The surface this nanobody covers is a mostly helical patch of a DUF732 domain-containing protein from Auritidibacter, where glutamates lie among histidines, tyrosines and a leucine. Everything here is computed rather than measured: the structures are models, and the effects on binding are predicted from them.

Target: MNTTTRTLTAISVATLALTGCTQTQEEPTTPQTSPDTTLQDNAYIQQLGDHYVTGNREELLHIGYEHVCYLLEEQHTINGRVIEGTISSTADNNDIQPYTAGRIVEASTDYLCPEVQNNFEPDVYQTGPYKNKTFY

Starting nanobody: QVQLQESGGGLVQAGGSLRLSCAASGTTVSSYSTGWYRQAPGKQREWVAGITTLGTKLYADFVKGRFTISRDNAKNTVFLQMNSLKPEDTAVYYCNRREDYRSRHTGPWGKGTQVTVSS

Backbone model:
Amino acid sequence: MNTTTRTLTAISVATLALTGCTQTQEEPTTPQTSPDTTLQDNAYIQQLGDHYVTGNREELLHIGYEHVCYLLEEQHTINGRVIEGTISSTADNNDIQPYTAGRIVEASTDYLCPEVQNNFEPDVYQTGPYKNKTFY
Amino acid sequence: QVQLQESGGGLVQAGGSLRLSCAASGTTVSSYSTGWYRQAPGKQREWVAGITTLGTKLYADFVKGRFTISRDNAKNTVFLQMNSLKPEDTAVYYCNRREDYRSRHTGPWGKGTQVTVSS
Repeated sequence: MNTTTRTLTAISVATLALTGCTQTQEEPTTPQTSPDTTLQDNAYIQQLGDHYVTGNREELLHIGYEHVCYLLEEQHTINGRVIEGTISSTADNNDIQPYTAGRIVEASTDYLCPEVQNNFEPDVYQTGPYKNKTFY
Repeated sequence: QVQLQESGGGLVQAGGSLRLSCAASGTTVSSYSTGWYRQAPGKQREWVAGITTLGTKLYADFVKGRFTISRDNAKNTVFLQMNSLKPEDTAVYYCNRREDYRSRHTGPWGKGTQVTVSS
């Protein structure tokens, strides 16, 4: 029951370009949905449990994907204010403590939608859930 | 075949209000997250607000309480109530849905509805 560190790779056809109308921009070709999310969903739930955030699995996943990831994936730039606002709205909209919401936001960006971290500005790492985070 | 149709735009004075509609056909509007987006001339399309399958309402920071998203399942429609409009809100407004709550993939874009805010 080990947590996987974002090695889930679903890209097997990136070589495709194939077929004719090839563009210069690589669109995301990630296979979407279904069984590929099992490992990342489990890692998300495990990390939450490690910080004493428990509850209905399906609801925790919906908060992660539909609130946190949806909001952050729509941002061009993610600074500390965006993160703090996301934590606030997660807490308020789901009637949970700010600490709990912070853990959900962190775990979501760690496991459910890690690519949003590409848009993090440095001041994000001064917000509570990211303040002592080590990046290798 | 799923289709979303935007309506309700128009010309309005600064400080005024408009209500945009996103009517769905070929799907139940509550089965997907629905978002409102806008694009001003020469700018990139930007997200304005979203409503999730569970009814959670999400807003871009620049909205700051001026807009409200809502969903009426009986009319199969998502709305954007826009209050305290400013000239910088002038744009074509689009709605779009996510195809799956685990996916960032959206459906095709429609023609949108023009909102013009005069000073």

Numbering runs sequentially along each chain, without an antibody scheme. At the start, the binder's S33 and T53 hydrogen-bond to target E66, while framework Y37 and W47 cover the target's Y70, L71 and E74. CDR3 adds salt bridges, from R98 to target E73 and E74, R102 to D41, and R104 to E73 and E115. Each variant is built on, and compared with, the best design so far, the incumbent.

With S33D+Y101F, predicted binding is reduced. S33 in CDR1 bonded to target E66, and Y101 in CDR3 bonded to target E58 while resting against H62, Y65 and E66. The variant has no reliable pose. An acid beside E66 and a missing hydroxyl are both plausible costs, but they cannot be separated.

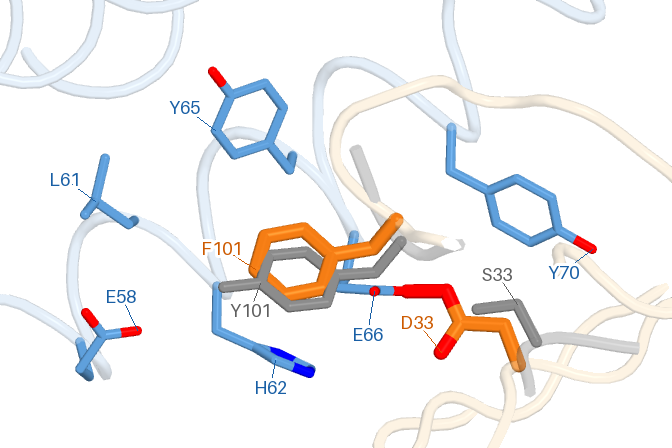
S33D and Y101F near target E58, H62, Y65, E66 and Y70, with old side chains gray, new ones orange and target residues blue. In every panel, a dashed line is a polar contact in that particular model; some don't hold up in repeat predictions, and the text doesn't count them.

G35A+Y59R comes out behind in the prediction. G35 in CDR1 only grazed target Y70, and Y59 in CDR2 only grazed L71. The model cannot place this variant with confidence, and such faint contacts do not explain why.

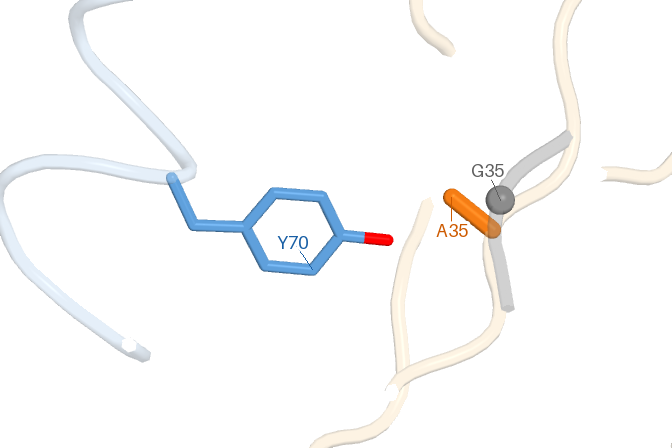
G35A beside target Y70.

L54D+Y101Q is predicted to improve binding greatly. L54 in CDR2 simply leaned on target H62. D54 keeps that contact and hydrogen-bonds to both H62 and H67, a natural pairing of carboxylate and histidines, although it sits near the like charge of E66. Q101 gives up the tyrosine's contacts with target E58, H62 and Y65 and lies against E66 and Y70. Elsewhere, the binder's S33 meets target Y70, T56 bonds to H67, and the R45 backbone bonds to H76. The gain belongs to the pair, and both edits enter the incumbent.

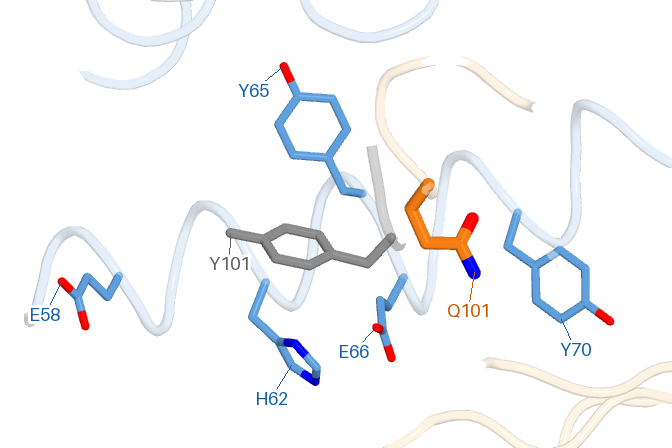
Y101Q with target E58, H62, Y65, E66 and Y70.

K57T makes the modelled interaction weaker. In the incumbent, this CDR2 lysine hardly reaches target N93, whereas T57 makes a backbone hydrogen bond to it. That looks like a gain, so the contacts do not account for the result.

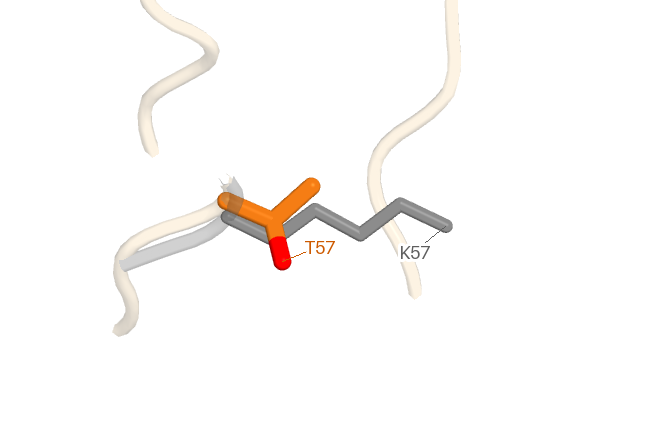
K57T, with no target residue close enough to draw.

For T34I+T56I, predicted binding is improved. Position 34 in CDR1 just brushes target Y70 with either side chain. In CDR2, I56 loses the threonine's hydrogen bond to target H67 but still lies against H67 and N93, and the binder's R104 loses its salt bridge to E73. Better nonpolar packing at 56 could outweigh those losses, though I34 may contribute too. Both edits are carried forward.

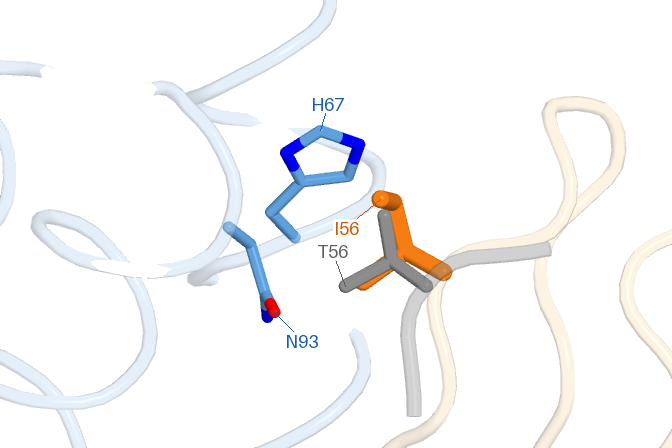
T56I against target H67 and N93.

S33R is predicted to impair binding. An arginine near target E66 might promise a salt bridge, but R33 forms none, dropping the serine's bond to E66 and keeping only the contact with Y70. The binder's W47 also loses its bond to target Y70, and D54 its bond to H67. The long side chain probably unsettles its neighbors.

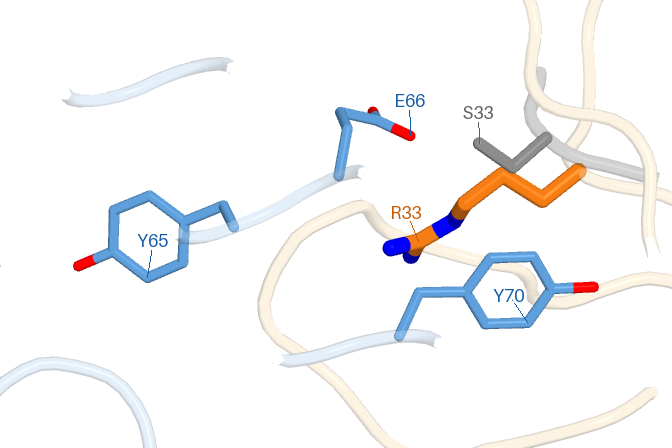
S33R near target Y65, E66 and Y70.

T52L+D54Y falls far behind in the prediction. In CDR2, L52 touches target Y70 where the threonine touched E66. Y54 still rests on target H62 but bonds to neither histidine, and the binder's T53 and I56 lose packing against E66 and H67. Losing the aspartate's bonds is a likely cause, with the share of L52 unknown.

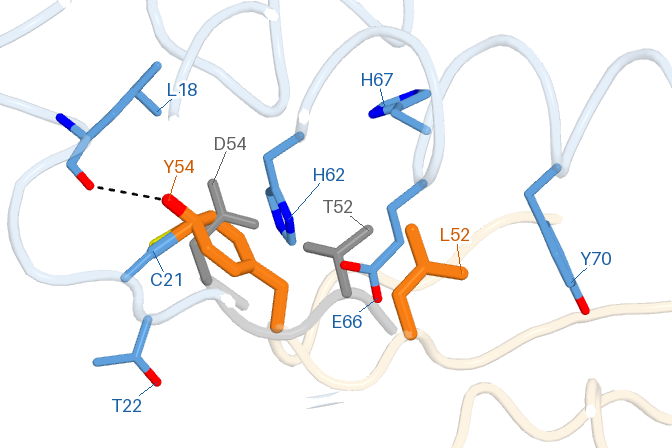
T52L and D54Y with target H62, E66, H67 and Y70.

With T53N, the modelled interaction gets much weaker. T53 holds target E66 through backbone and side-chain hydrogen bonds as well as packing, while N53 makes no lasting contact with the target. Asparagine can donate hydrogen bonds too, so this site seems to need the geometry of a short hydroxyl side chain.

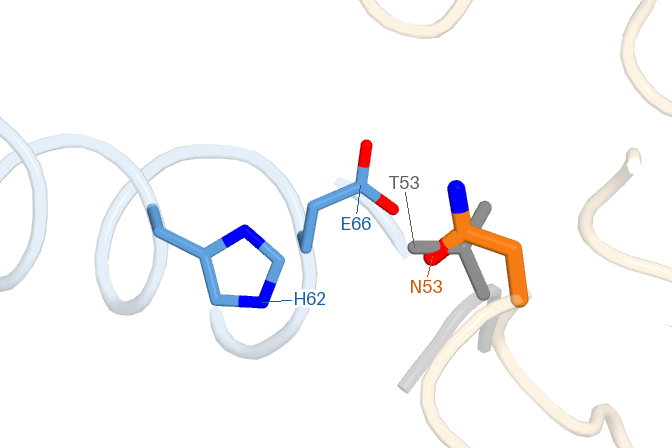
T53N near target H62 and E66.

D54Q sharply reduces predicted binding. Q54 stays against target H62, but the bonds to H62 and H67 vanish, and the binder's I56 slips off H67. This single edit shows that the aspartate matters in its own right. Its charge and short reach between the histidines are apparently worth more than relief from repulsion by target E66.

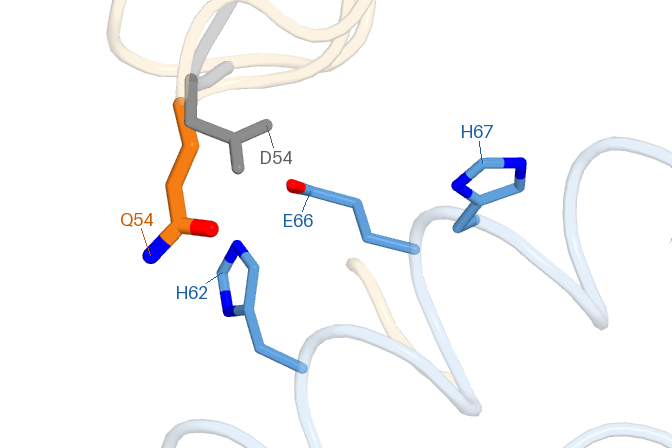
D54Q with target H62, E66 and H67.

Q101H is predicted to impair binding severely. In this incumbent, Q101 touches and hydrogen-bonds to target E66, whereas H101 turns to Y65. The binder's T53 also loses its whole hold on E66, so the damage plausibly spreads from CDR3 to CDR2 through their shared partner.

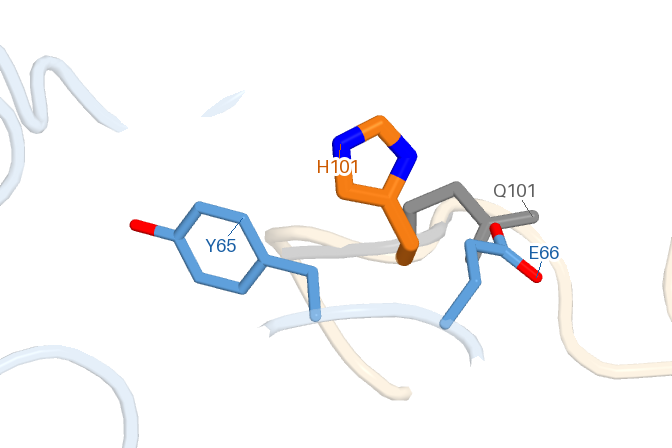
Q101H beside target Y65 and E66.

S33D+T53K comes out far behind in the prediction. D33 still meets target Y70 but replaces a hydrogen bond to E66 with a like charge nearby. K53, despite its complementary charge, scarcely reaches E66, and the binder's D54 loses its bond to target H67. Either edit could be costly, since both remove bonds to the same glutamate.

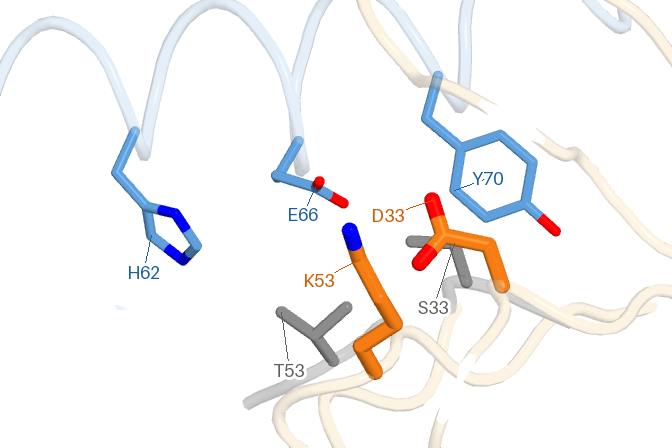
S33D and T53K with target H62, E66 and Y70.

S33I makes the modelled interaction stronger. The serine's hydrogen bond to target E66 goes, and isoleucine fits against both E66 and the ring of Y70. Compact nonpolar packing seems to be worth more here than that bond, perhaps because the binder's T53 already supplies the glutamate with donors. I33 joins the incumbent.

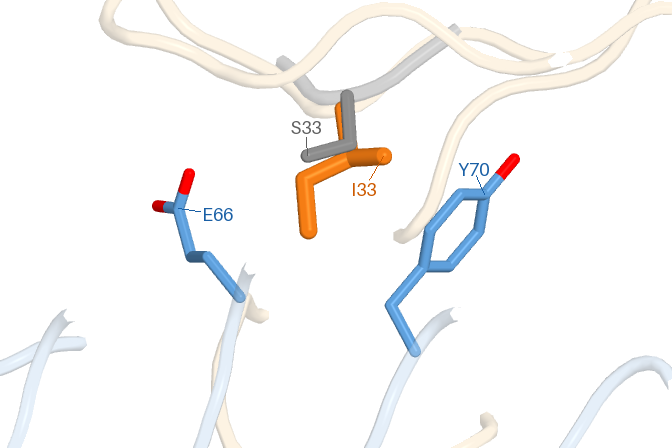
S33I against target E66 and Y70.

For T52H+D54N, predicted binding is greatly reduced. H52 gains a hydrogen bond to target E66, while N54 keeps the bond to H62 but loses the one to H67. The pose shifts and the binder's T53 lets go of E66 altogether. New CDR3 contacts with target S34 and P35 evidently do not compensate.

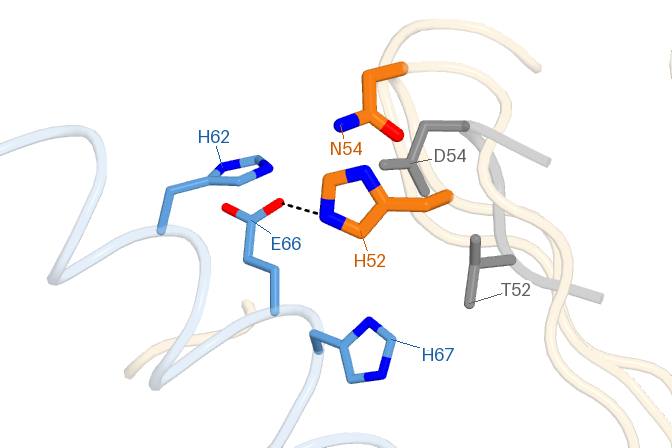
T52H and D54N near target H62, E66 and H67.

G50Q+K57N is predicted to impair binding heavily. These CDR2 positions had only glancing contact with target Y70 and N93, respectively, and the variant yields no dependable pose. A glutamine may not fit in the glycine's space, but that is a guess, and position 57 has already proved sensitive.

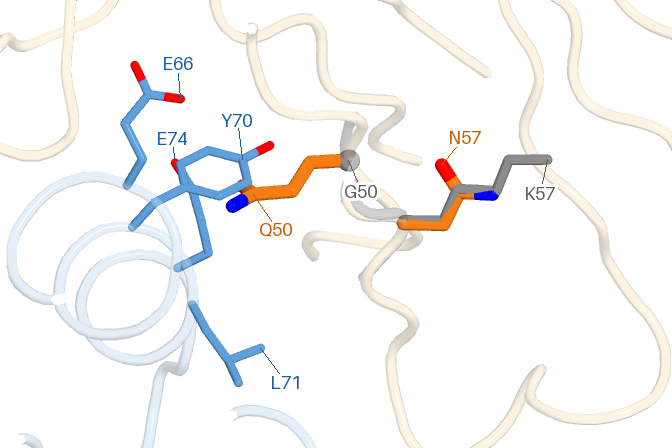
G50Q and K57N laid onto the incumbent's pose, with target E66, Y70, L71 and E74.

With G35F+T53K, the modelled interaction is far weaker. Phenylalanine replaces a glycine that skimmed target Y70, and lysine replaces the threonine bonded to E66. No convincing pose emerges, so crowding at 35 and loss of the hydroxyl at 53 remain possible explanations only.

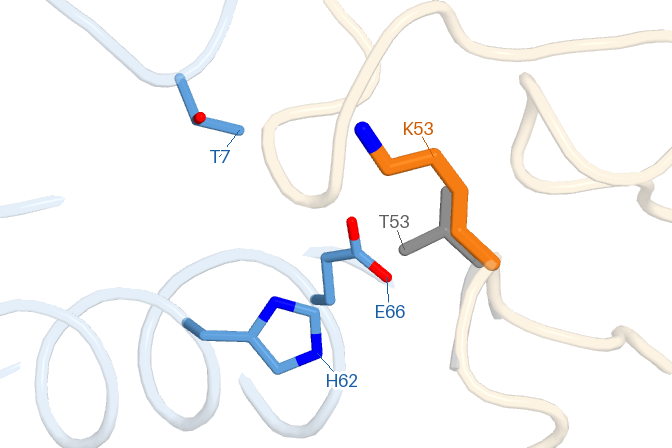
T53K laid onto the incumbent's pose, with target T7, H62 and E66.

T53Q+R104N lands far behind in the prediction. Q53 touches target E66 without either of the threonine's hydrogen bonds, and N104 touches target E73 without the arginine's bond to its backbone. The binder's D54 also loses its bond to H67. This agrees with T53N, although the CDR3 edit may add to the cost.

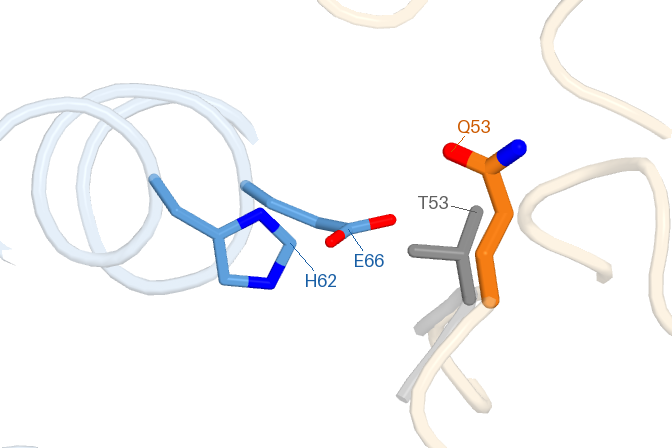
T53Q near target H62 and E66.

D54N+L58F reduces predicted binding. In CDR2, F58 covers the same target residues as the leucine: H67, Y70 and L71. N54 again bonds to H62 but not H67, and bonds from the binder's R45 to target H76 and R104 to E73 disappear. Even the aspartate's closest neutral analogue seems unable to span both histidines, though F58 is never tested alone.

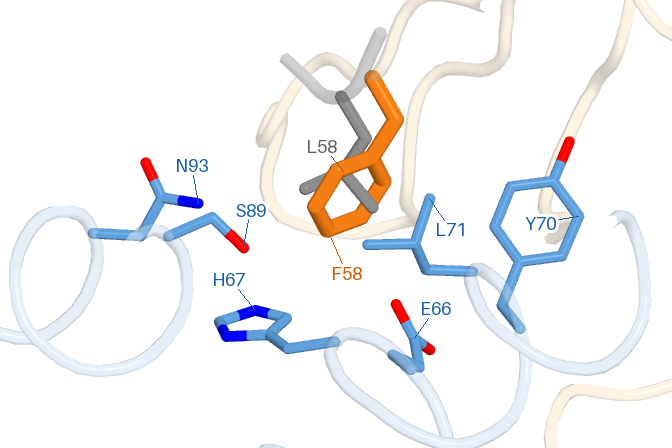
L58F with target H67, Y70 and L71.

With T53S+Q101P, predicted binding is essentially unchanged. S53 loses the threonine's packing but keeps both hydrogen bonds to target E66, which suggests that the hydroxyl matters more than the methyl. P101 rests against E66, which is all Q101 does in this incumbent. Neither edit is carried forward.

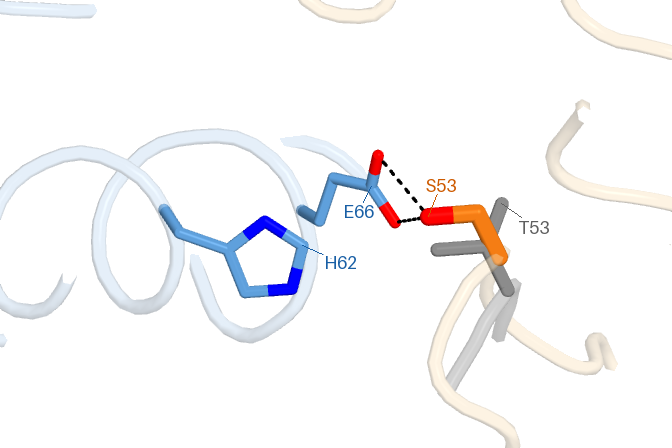
T53S beside target H62 and E66.

The best design overall carries S33I+T34I+L54D+T56I+Y101Q. It comes out far ahead of the start in the prediction, with a confidently modelled interface.

Final nanobody: QVQLQESGGGLVQAGGSLRLSCAASGTTVSSYIIGWYRQAPGKQREWVAGITTDGIKLYADFVKGRFTISRDNAKNTVFLQMNSLKPEDTAVYYCNRREDQRSRHTGPWGKGTQVTVSS

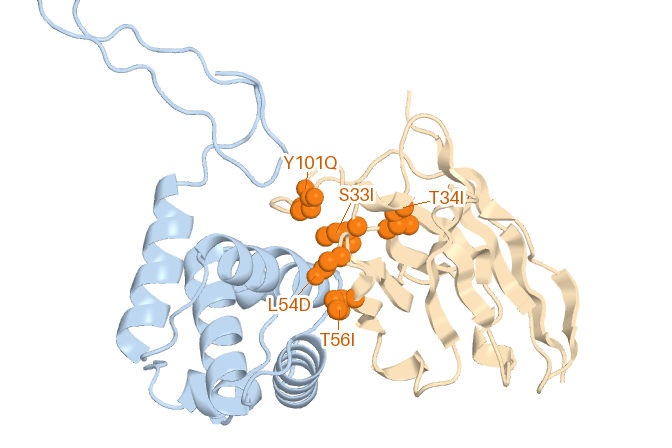
The final complex, with the target pale blue, the binder pale orange and side chains that differ from the start as orange spheres.

The predictions favor a binder organized around the target's E66 and its neighboring histidines. Binder position 53 needs a small hydroxyl side chain for E66, threonine or apparently serine, and position 54 needs an aspartate to reach both H62 and H67. Around them, the models prefer isoleucine at 33 against target E66 and Y70, and accept it at 56 against H67 and N93. Position 101 does well with glutamine beside E66, and proline is tolerated alongside S53.

The rest of the modelled interface is largely inherited and little tested. The binder's Y37, W47 and L58 cover the target's Y70, L71 and E74, with Q44 and R45 at H76. Its R98 pairs with target E73 and E74, R102 with D41, and D61 with R81, while R104 bonds to the E73 backbone.

The predictions argue against a charge at binder position 33, an amide or lysine at 53, a neutral replacement for D54, histidine at 101 and threonine at 57. Enlarging G35, G50 or T52 also fares poorly, though only ever alongside another edit. Above all, they disfavor edits that loosen the binder's hold on target E66 through T53, or on the two histidines through D54.